A tryptophan was the most distinctive residue of the binding site considered here, its broad indole ring sitting in a helix near a leucine and a pair of prolines, with polar and charged residues around them. The target was a bacterial 3-deoxy-D-manno-octulosonate 8-phosphate phosphatase, and the binder was an 84-residue miniprotein. All structures and binding outcomes below came from computational prediction, not from measurement.

Target sequence: MQPDLKNIQLFIFDVDGVLTDGSINISDDGSETKRFSVRDGFAFRLWLNAGLKIAIITGRSGDALKHRMKALGIDDNLIIQGSRDKSDALDEIIKGTGITENNIAYMGDDWPDLPALTRVGFPTCPSDAEPEVISACALVTTQPGGHGAAREAIAHVLGAKGIYTPLQD

Starting binder: SHSEYYAEYNLSPAQKEFLDKIYDALKKEGAAGALKVVVEFANRGVLTLKQHKEVLSVIAKAYVDGNLDAPAVLRKIAKKLAEN

Co-folded model of the target and the binder:
């Protein structure tokens, strides 16, 4: 049964391959950088301005993500890094927010996302997600990860709510 | 046939074929092979939507835990098929 998208209150995102293109830039000194799409950042602000929540579940750890999310106004308590079992991280977010699975959207791109993706009311993925992930999703975006996939999925849900305004300051 | 892992359940011939292929794929190709078999049999209509999602989750969890023991994974999948 398709979820009622009007009731989605929380959108959860993986990072690598979703908010990024899955590339890792590693310097000779071992430092890592991440490249994020400003288009996704704009969509995050629209979602938050609508009174809706965003959470992050990622298997990796690092300060770049924290800097990016802080700049976008994402609650630190909704950023879970170093997660091996994303289903456990989802449980923590459900407990902390009181938002039930049916009212949660999730975007993931790879096998580690499947334990969470298979539980949420609106599972989504970028166009370049793994085939098995695609098979579990209600929405496969036309954009790839790191190049507007998250914005496309957010716009889809906001459009269903009747509140999508892409040029909002 | 790998029926010792699912003989206790009343499964259709198509479900037994699915389980035998899952076992062989796990042994030969690990999670990558097993997940491809899940998608193949879902596309053939052998799995309900609920079964499809639950089986994907079983294999993905075994993969992230680093424990793709084919007998253990097969027993879990067979149980999920029998519950639905």
């Amino acid at each position: 049964m398709q979820p009622d998208l009007k009731n989605i209150q929380l959108f959860i995102f993986d990072v690598d391959g979703v908010l990024t293109d899955g590339s890792i830039n590693i310097s000779d000194d071992g430092s890592e950088t991440k490249r994020f799409s400003v288009r996704d950042g704009f969509a995050f602000r629209l979602w938050l301005n609508a009174g809706l929540k965003i959470a992050i579940i990622t298997g990796r750890s690092g300060d770049a993500l924290k800097h990016r999310m802080k700049a976008l106004g994402i609650d630190d308590n909704l950023i879970i890094q170093g997660s091996r079992d994303k289903s456990d991280a989802l449980d923590e977010i459900i407990k902390g927010t009181g938002i039930t699975e049916n009212n949660i959207a999730y975007m993931g791109d790879d096998w580690p996302d499947l334990p969470a993706l298979t539980r949420v009311g609106f599972p989504t993925c970028p166009s370049d997600a793994e085939p098995e992930v695609i098979s579990a999703c209600a929405l496969v975006t036309t954009q790839p990860g790191g190049h507007g996939a998250a914005r496309e999925a957010i716009a889809h849900v906001l459009g269903a709510k009747g509140i999508y305004t892409p040029l909002q300051d | 046939s790998h029926s010792e892992y699912y003989a206790e359940y009343n499964l259709s011939p198509a479900q037994k074929e699915f389980l035998d292929k899952i076992y062989d794929a796990l042994k030969k190709e690990g999670a990558a092979g097993a997940l491809k078999v899940v998608v193949e049999f879902a596309n053939r209509g052998v799995l309900t939507l609920k079964q499809h999602k639950e089986v994907l989750s079983v294999i993905a969890k075994a993969y992230v835990d680093g424990n793709l023991d084919a007998p253990a994974v097969l027993r879990k999948i067979a149980k999920k098929l029998a519950e639905n």

In the starting model, the binder's Ala31, Ala32 and Leu35, on its second helix, gathered around that tryptophan, Trp111, together with Tyr63 from its third helix. Leu35 and Val39 touched the target's Glu132. The third helix also laid Leu56, Ala60, Lys61 and Val64 across the target's Pro112, Leu114 and Pro115, while His52 and Lys53 met the target's Ser135 and Thr118.

Each design made one or two swaps in the parent sequence, meaning the best binder up to that point, and was compared with it.

## Asparagine at position 52

His52Asn ranked far worse than the parent sequence. The binder's histidine had both hydrogen-bonded to the target's Ser135 and packed against it, whereas the variant could not be placed reliably on the target. Asparagine can form hydrogen bonds too, but it is shorter and has no ring, so it may have lacked the reach or surface to take over.

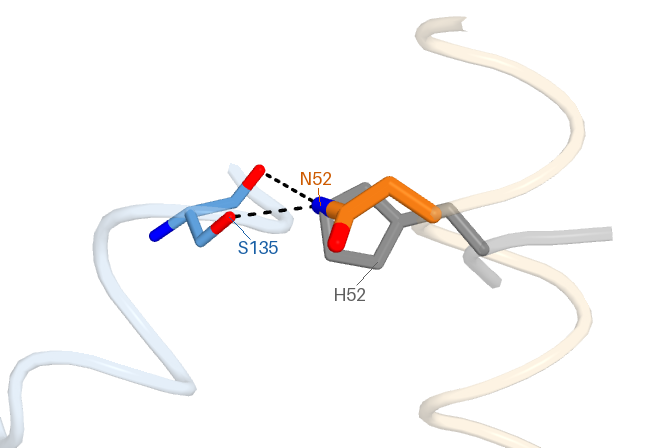
His52Asn beside the target's Ser135, with the old side chain in gray, the new one in orange and target residues in blue. Dashes in these pictures mark polar contacts in a single prediction; the text counts only contacts that most of the models share.

## Lysine at 31, valine at 32

Ala31Lys + Ala32Val was predicted to impair binding severely. Both binder alanines had rested against the target's Trp111, and no convincing complex emerged without them. A long charged chain or a branched one could crowd such a close fit, though either swap might have been responsible.

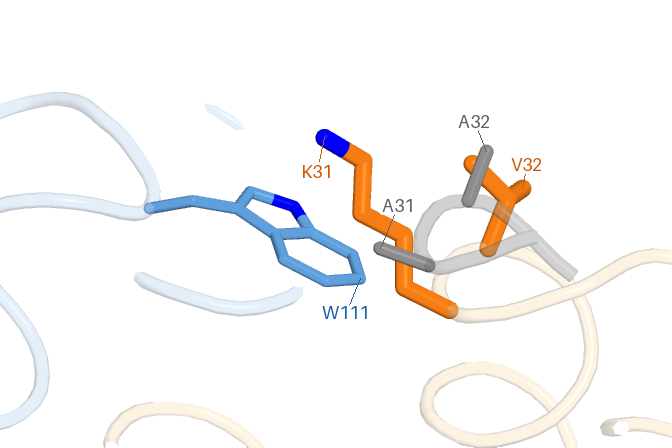
Ala31Lys + Ala32Val next to the target's Trp111.

## Arginine at 53, threonine at 57

With Lys53Arg + Ser57Thr, predicted affinity decreased sharply. On the binder's third helix, Lys53 had leaned on the target's Thr118, while Ser57 only grazed Pro115 and Thr118. Both swaps looked conservative, yet the binder's position became uncertain, leaving no way to tell their effects apart.

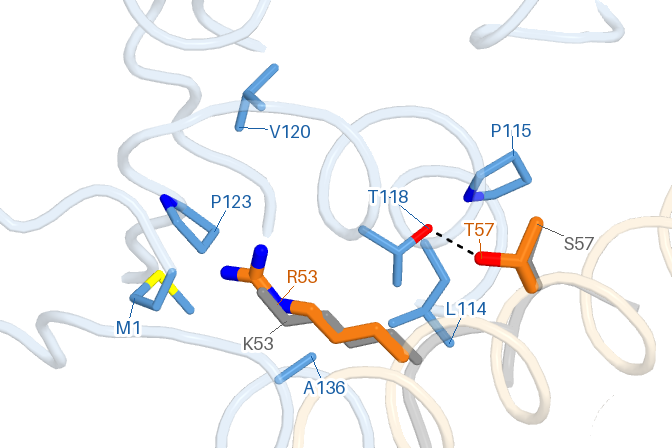
Lys53Arg + Ser57Thr among target residues including Leu114, Pro115, Thr118 and Ala136.

## Phenylalanine at position 35

Leu35Phe ranked about level with the parent sequence. The binder's phenylalanine preserved leucine's contacts with the target's Trp111 and Glu132 and also reached Leu114. An aromatic ring seemed to fit this largely hydrophobic spot, but the extra contact brought no clear gain, and the swap was not kept.

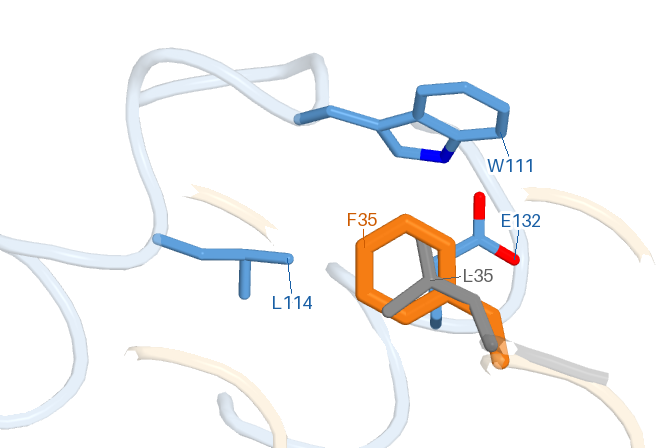
Leu35Phe with the target's Trp111, Leu114 and Glu132.

## Glycine at position 57

Ser57Gly caused a large decrease in predicted affinity. The binder's serine had made only glancing contact with the target's Pro115 and Thr118, too little to explain why the variant had no dependable binding mode. Glycine tends to loosen helices, which may have mattered in this particular sequence.

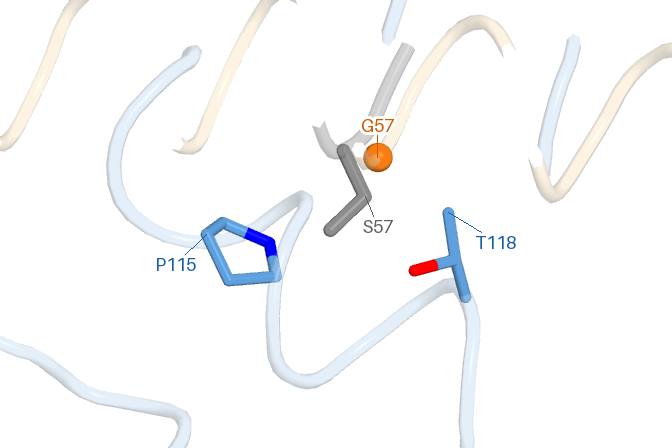
Ser57Gly near the target's Pro115 and Thr118.

## Valine at 32, arginine at 53

Ala32Val + Lys53Arg ranked much worse. The swaps altered the binder residues touching the target's Trp111 and Thr118, respectively, and the resulting complex was too uncertain to interpret. Each had already appeared in a poorly ranked pair, but neither had been seen alone. The starting binder remained the parent sequence.

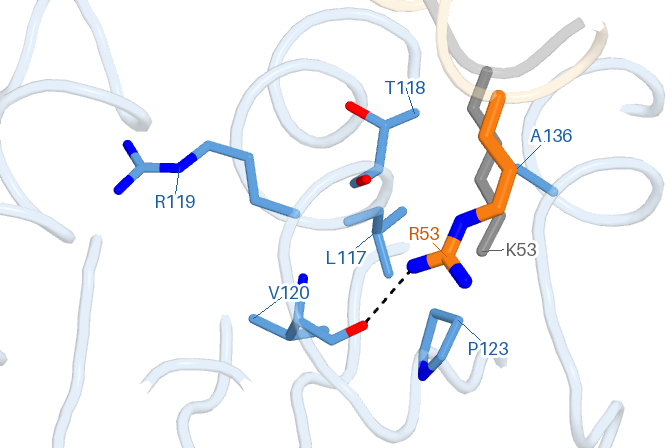
Lys53Arg with nearby target residues, including Thr118, Pro123 and Ala136.

## Glutamine at 35, phenylalanine at 52

Leu35Gln + His52Phe was predicted to impair binding greatly. Glutamine put a polar amide where the binder's leucine had met the target's Trp111 and Glu132, and phenylalanine removed the ring nitrogens that allowed a hydrogen bond to the target's Ser135. Either mismatch could have contributed, and no trustworthy arrangement was found for the pair.

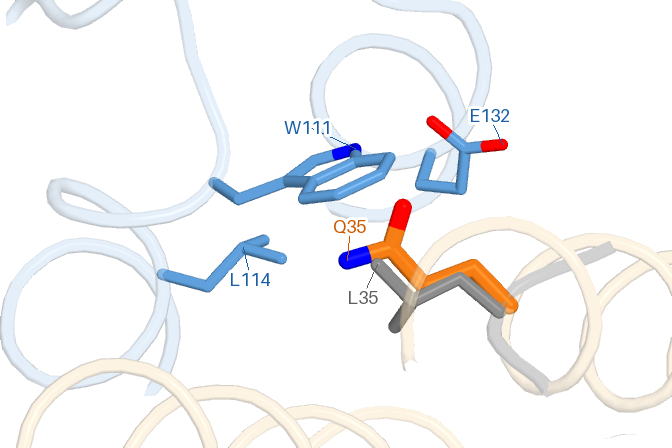
Leu35Gln, with the variant laid onto the earlier design's pose, beside the target's Trp111, Leu114 and Glu132.

## Phenylalanine at 35, arginine at 53

Leu35Phe + Lys53Arg ranked better and became the new parent sequence. The binder's Phe35 again added the target's Leu114 to its contacts with Trp111 and Glu132. Arg53 stayed against the target's Thr118 but also reached Ala136, packing on it and hydrogen-bonding to its backbone. Further along the helix, the binder's Lys61 left the target's Pro115 and formed a salt bridge with Asp85.

Arginine is longer than lysine, and its guanidinium group is well suited to donating hydrogen bonds to backbone carbonyls. Since Leu35Phe alone had changed little, arginine probably supplied the gain, though it may have needed the phenylalanine to do so. This also cast suspicion on its earlier partners, Ser57Thr and Ala32Val.

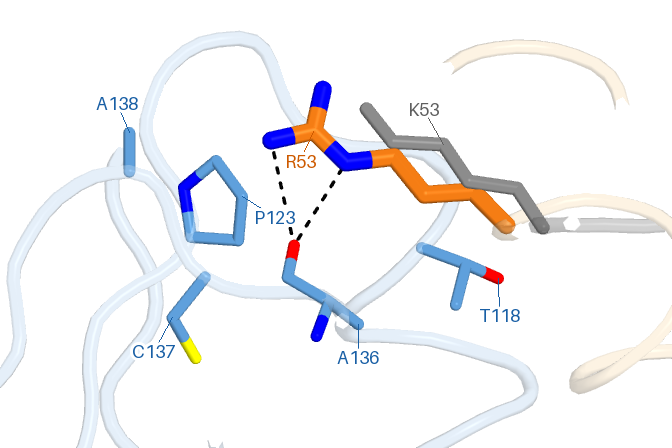
Lys53Arg with the target's Thr118, Pro123, Ala136, Cys137 and Ala138.

## Threonine at position 57

Predicted affinity decreased steeply with Ser57Thr. Where the binder's serine had just brushed the target's Leu114, Pro115 and Thr118, threonine formed a hydrogen bond to Thr118. The binder's Lys61 also returned to Pro115, but Arg53 no longer packed against the target's Ala136. The branched side chain may have nudged the helix out of its preferred position. A new hydrogen bond, then, did not guarantee a better design.

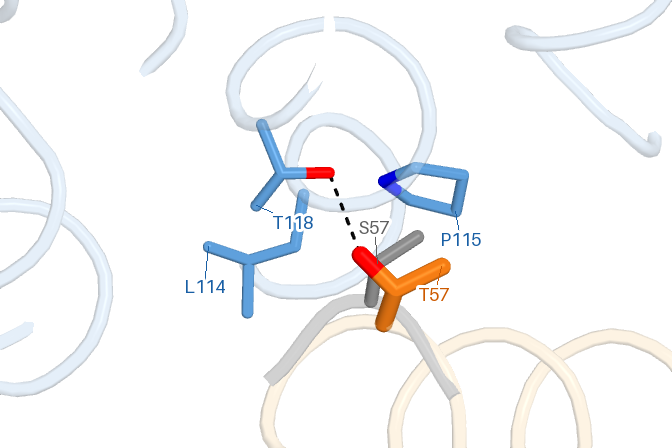
Ser57Thr facing the target's Leu114, Pro115 and Thr118.

## Glycine at 57, with Phe35 and Arg53 present

Ser57Gly left predicted affinity essentially unchanged and was not adopted. Glycine made only faint contact with the target's Leu114 and Thr118. Meanwhile, the binder's Arg53 gained packing against the target's Pro123, and Leu56 lost its contact with Leu114.

The same swap had been very costly in the starting binder. Perhaps Phe35 and Arg53 steadied the interface enough to tolerate a more flexible helix. In any case, the outcome depended on the surrounding sequence.

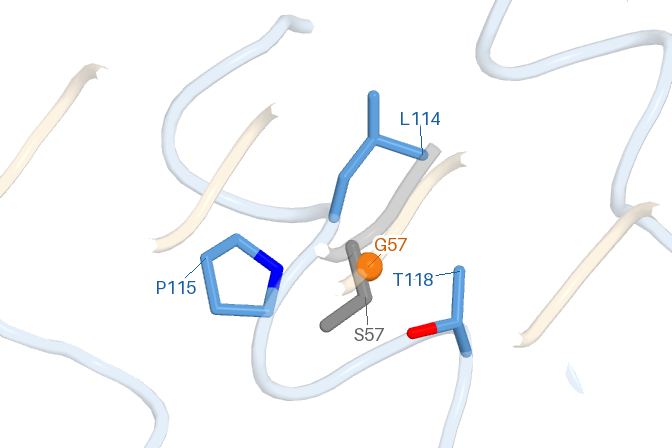
Ser57Gly alongside the target's Leu114, Pro115 and Thr118.

## Histidine at position 65

Asp65His was predicted to improve binding. The binder's aspartate had sat close to the target's Asp85, a loop residue carrying the same negative charge. Histidine instead hydrogen-bonded to Asp85 and packed against it, and the binder's Lys61 regained contact with the target's Pro115.

The likely explanation was that one swap both removed a repulsion and gave the target's aspartate a partner, although the share of each effect was unclear. His65 joined Phe35 and Arg53 in the parent sequence.

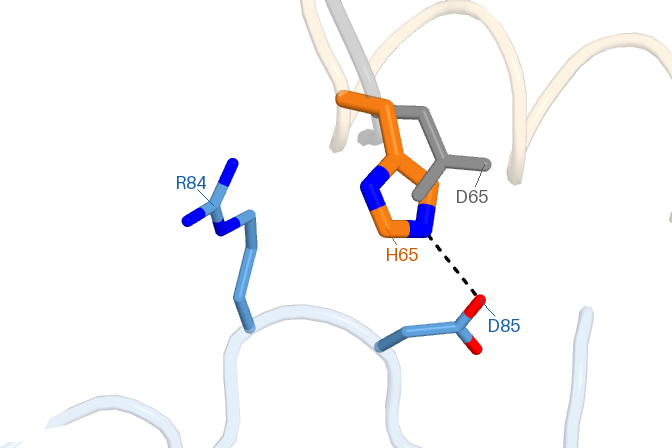
Asp65His next to the target's Arg84 and Asp85.

## Arginine at position 60

Ala60Arg ranked far below the parent sequence. The binder's alanine had nestled against the target's Leu114 and Pro115 in the middle of the interface, and with arginine there the binder found no reliable position. A spot filled by a methyl group probably had neither room for so long a side chain nor a suitable environment for its charge.

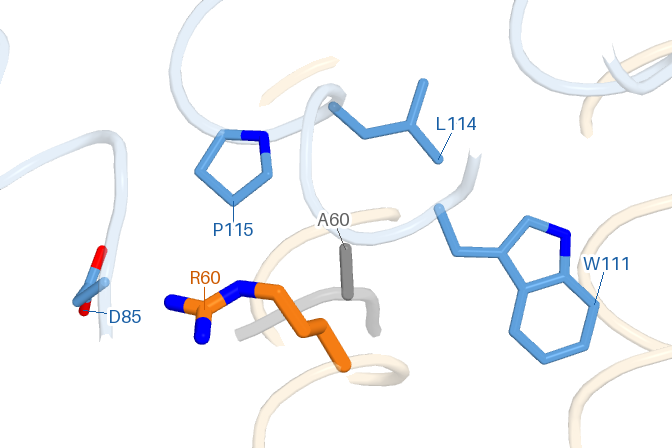
Ala60Arg among the target's Asp85, Trp111, Leu114 and Pro115.

## Phenylalanine at position 52

His52Phe, now on its own, sharply decreased predicted affinity. The new ring still packed against the target's Ser135 but could not hydrogen-bond to it. The binder's Arg53 also let go of the target's Ala136, bonding to the backbone of Thr118 instead, and Val39 lost contact with the target's Glu132.

Asparagine had offered polarity without a ring, and phenylalanine offered a ring without polarity. Their poor rankings suggested that this position benefited from histidine's combination of the two.

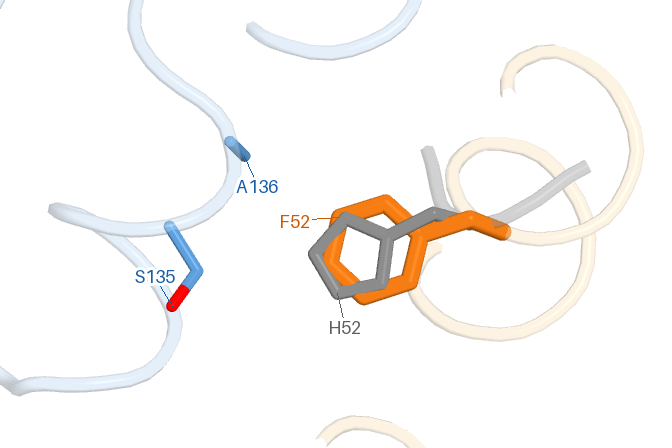
His52Phe beside the target's Ser135 and Ala136.

## Tyrosine at position 61

Lys61Tyr was predicted to impair binding substantially. The binder's lysine had lain against the target's Asp85 and Pro115, but tyrosine scarcely reached either, and the binder's Val39 came away from Glu132. Lysine can drape its flexible carbon chain over a proline while holding a positive charge near an aspartate. A rigid, neutral ring apparently could not reproduce that arrangement.

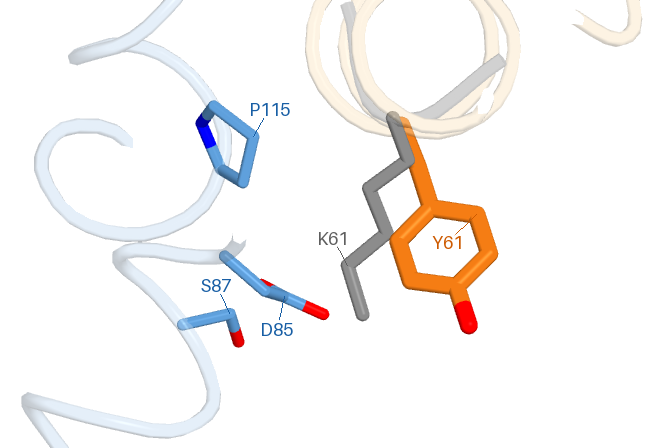
Lys61Tyr with the target's Asp85, Ser87 and Pro115.

## Tyrosine at 35, arginine at 63

Phe35Tyr + Tyr63Arg ranked much worse. Both original binder rings had packed against the target's Trp111, with Phe35 also touching Leu114 and Glu132, and the variant yielded no credible complex. Adding a hydroxyl and a charge may have disrupted the hydrophobic surroundings of the tryptophan, but the loss could not be assigned to either swap.

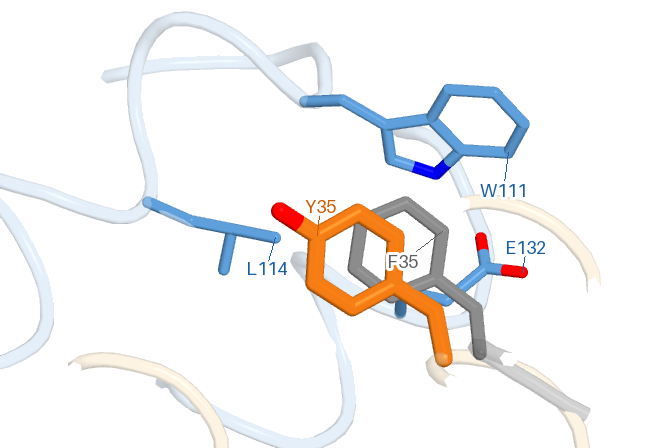
Phe35Tyr near the target's Trp111, Leu114 and Glu132.

## Alanine at position 61

A large decrease in predicted affinity followed Lys61Ala. Alanine fell short of the target's Asp85 and only skimmed Pro115. The binder's Ser57 settled against the target's Thr118, but Arg53 lost its packing on Ala136 and Leu56 its packing on Leu114. With both a small and a bulky neutral replacement faring badly, lysine's flexible reach, its charge or both seemed important.

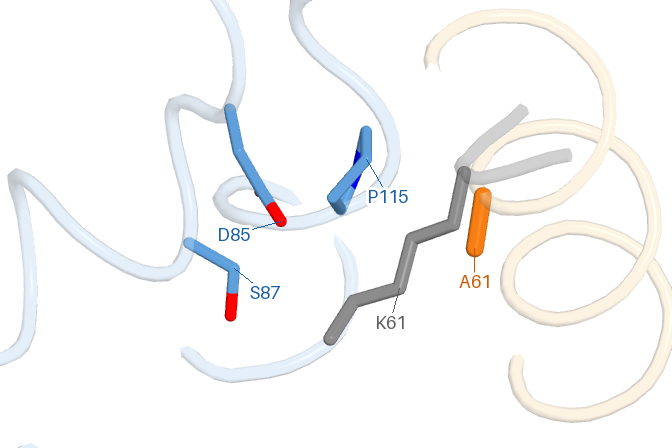
Lys61Ala near the target's Asp85, Ser87 and Pro115.

## Histidine at position 32

Ala32His ranked worse, though less drastically than the pairs containing Ala32Val. The binder's histidine packed against the target's Trp111 just as alanine had, so the contacts alone did not explain the decline. Every design that enlarged this side chain ranked lower, consistent with a preference for something small beside the indole ring.

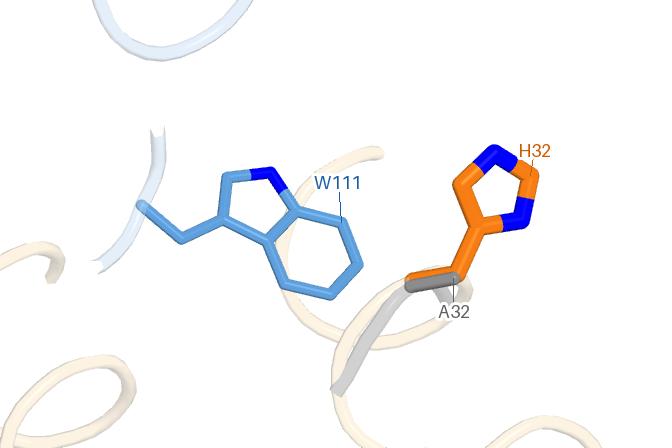
Ala32His against the target's Trp111.

## Lysine at 4, alanine at 55

Glu4Lys + Val55Ala made no appreciable difference to predicted binding and was not carried forward. The binder's position 4 lay in a loop near its N-terminus and position 55 in its third helix. Neither made lasting contact with the target before or after, which probably explained why a charge reversal and a trimmed side chain were tolerated together.

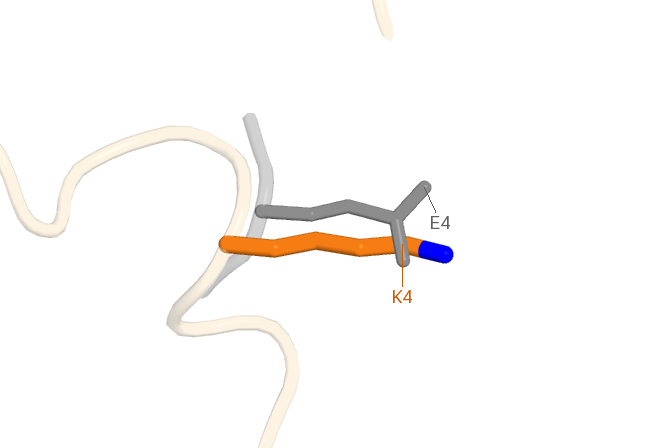
Glu4Lys, with no target residue close enough to be drawn.

## The best design

The best binder overall carried Leu35Phe + Lys53Arg + Asp65His. It ranked far better than the starting binder, and its interface was predicted with confidence.

Final binder: SHSEYYAEYNLSPAQKEFLDKIYDALKKEGAAGAFKVVVEFANRGVLTLKQHREVLSVIAKAYVHGNLDAPAVLRKIAKKLAEN

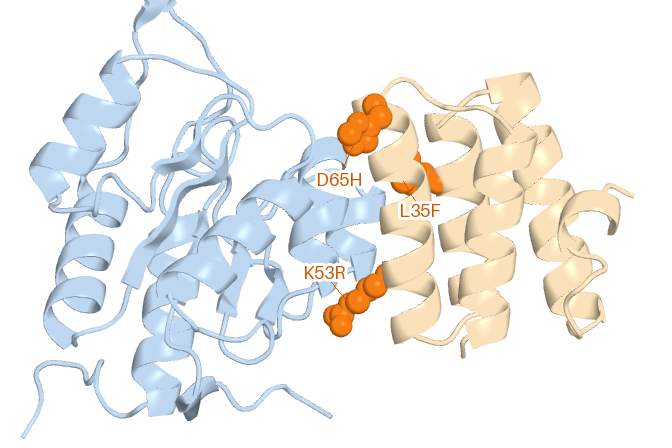
The whole final complex, with the target in pale blue, the binder in pale orange and the side chains that differ from the start as orange spheres.

## What this target wants from a binder

The predictions favored a snug, mostly nonpolar center. Around the target's Trp111, the best binder had small alanines at 31 and 32 and aromatic rings at 35 and 63, although leucine at 35 did about as well in the starting sequence. Its Leu56, Ala60 and Val64 covered the target's Leu114, Pro115 and Pro112, with Val64 also touching Arg84 and Asp85, while Val39 met Glu132. Positions 39, 56 and 64 were never varied, and 31 and 63 changed only in pairs, so their preferences were less certain.

At the edges, the models favored specific polar partners. On one side, the binder's His52 bonded to the target's Ser135, and Arg53, in the company of Phe35, reached the backbone of Ala136. On the other, Lys61 and His65 attended to the target's Asp85.

The predictions argued against larger side chains at binder positions 32 and 60, a negative charge at 65, and replacing His52 or Lys61 with residues that supplied only part of their chemistry. They also discouraged added polarity around the tryptophan, though only through paired swaps. At 57, serine was the safest choice, since threonine ranked poorly despite its new hydrogen bond and glycine was tolerated only with Phe35 and Arg53 in place.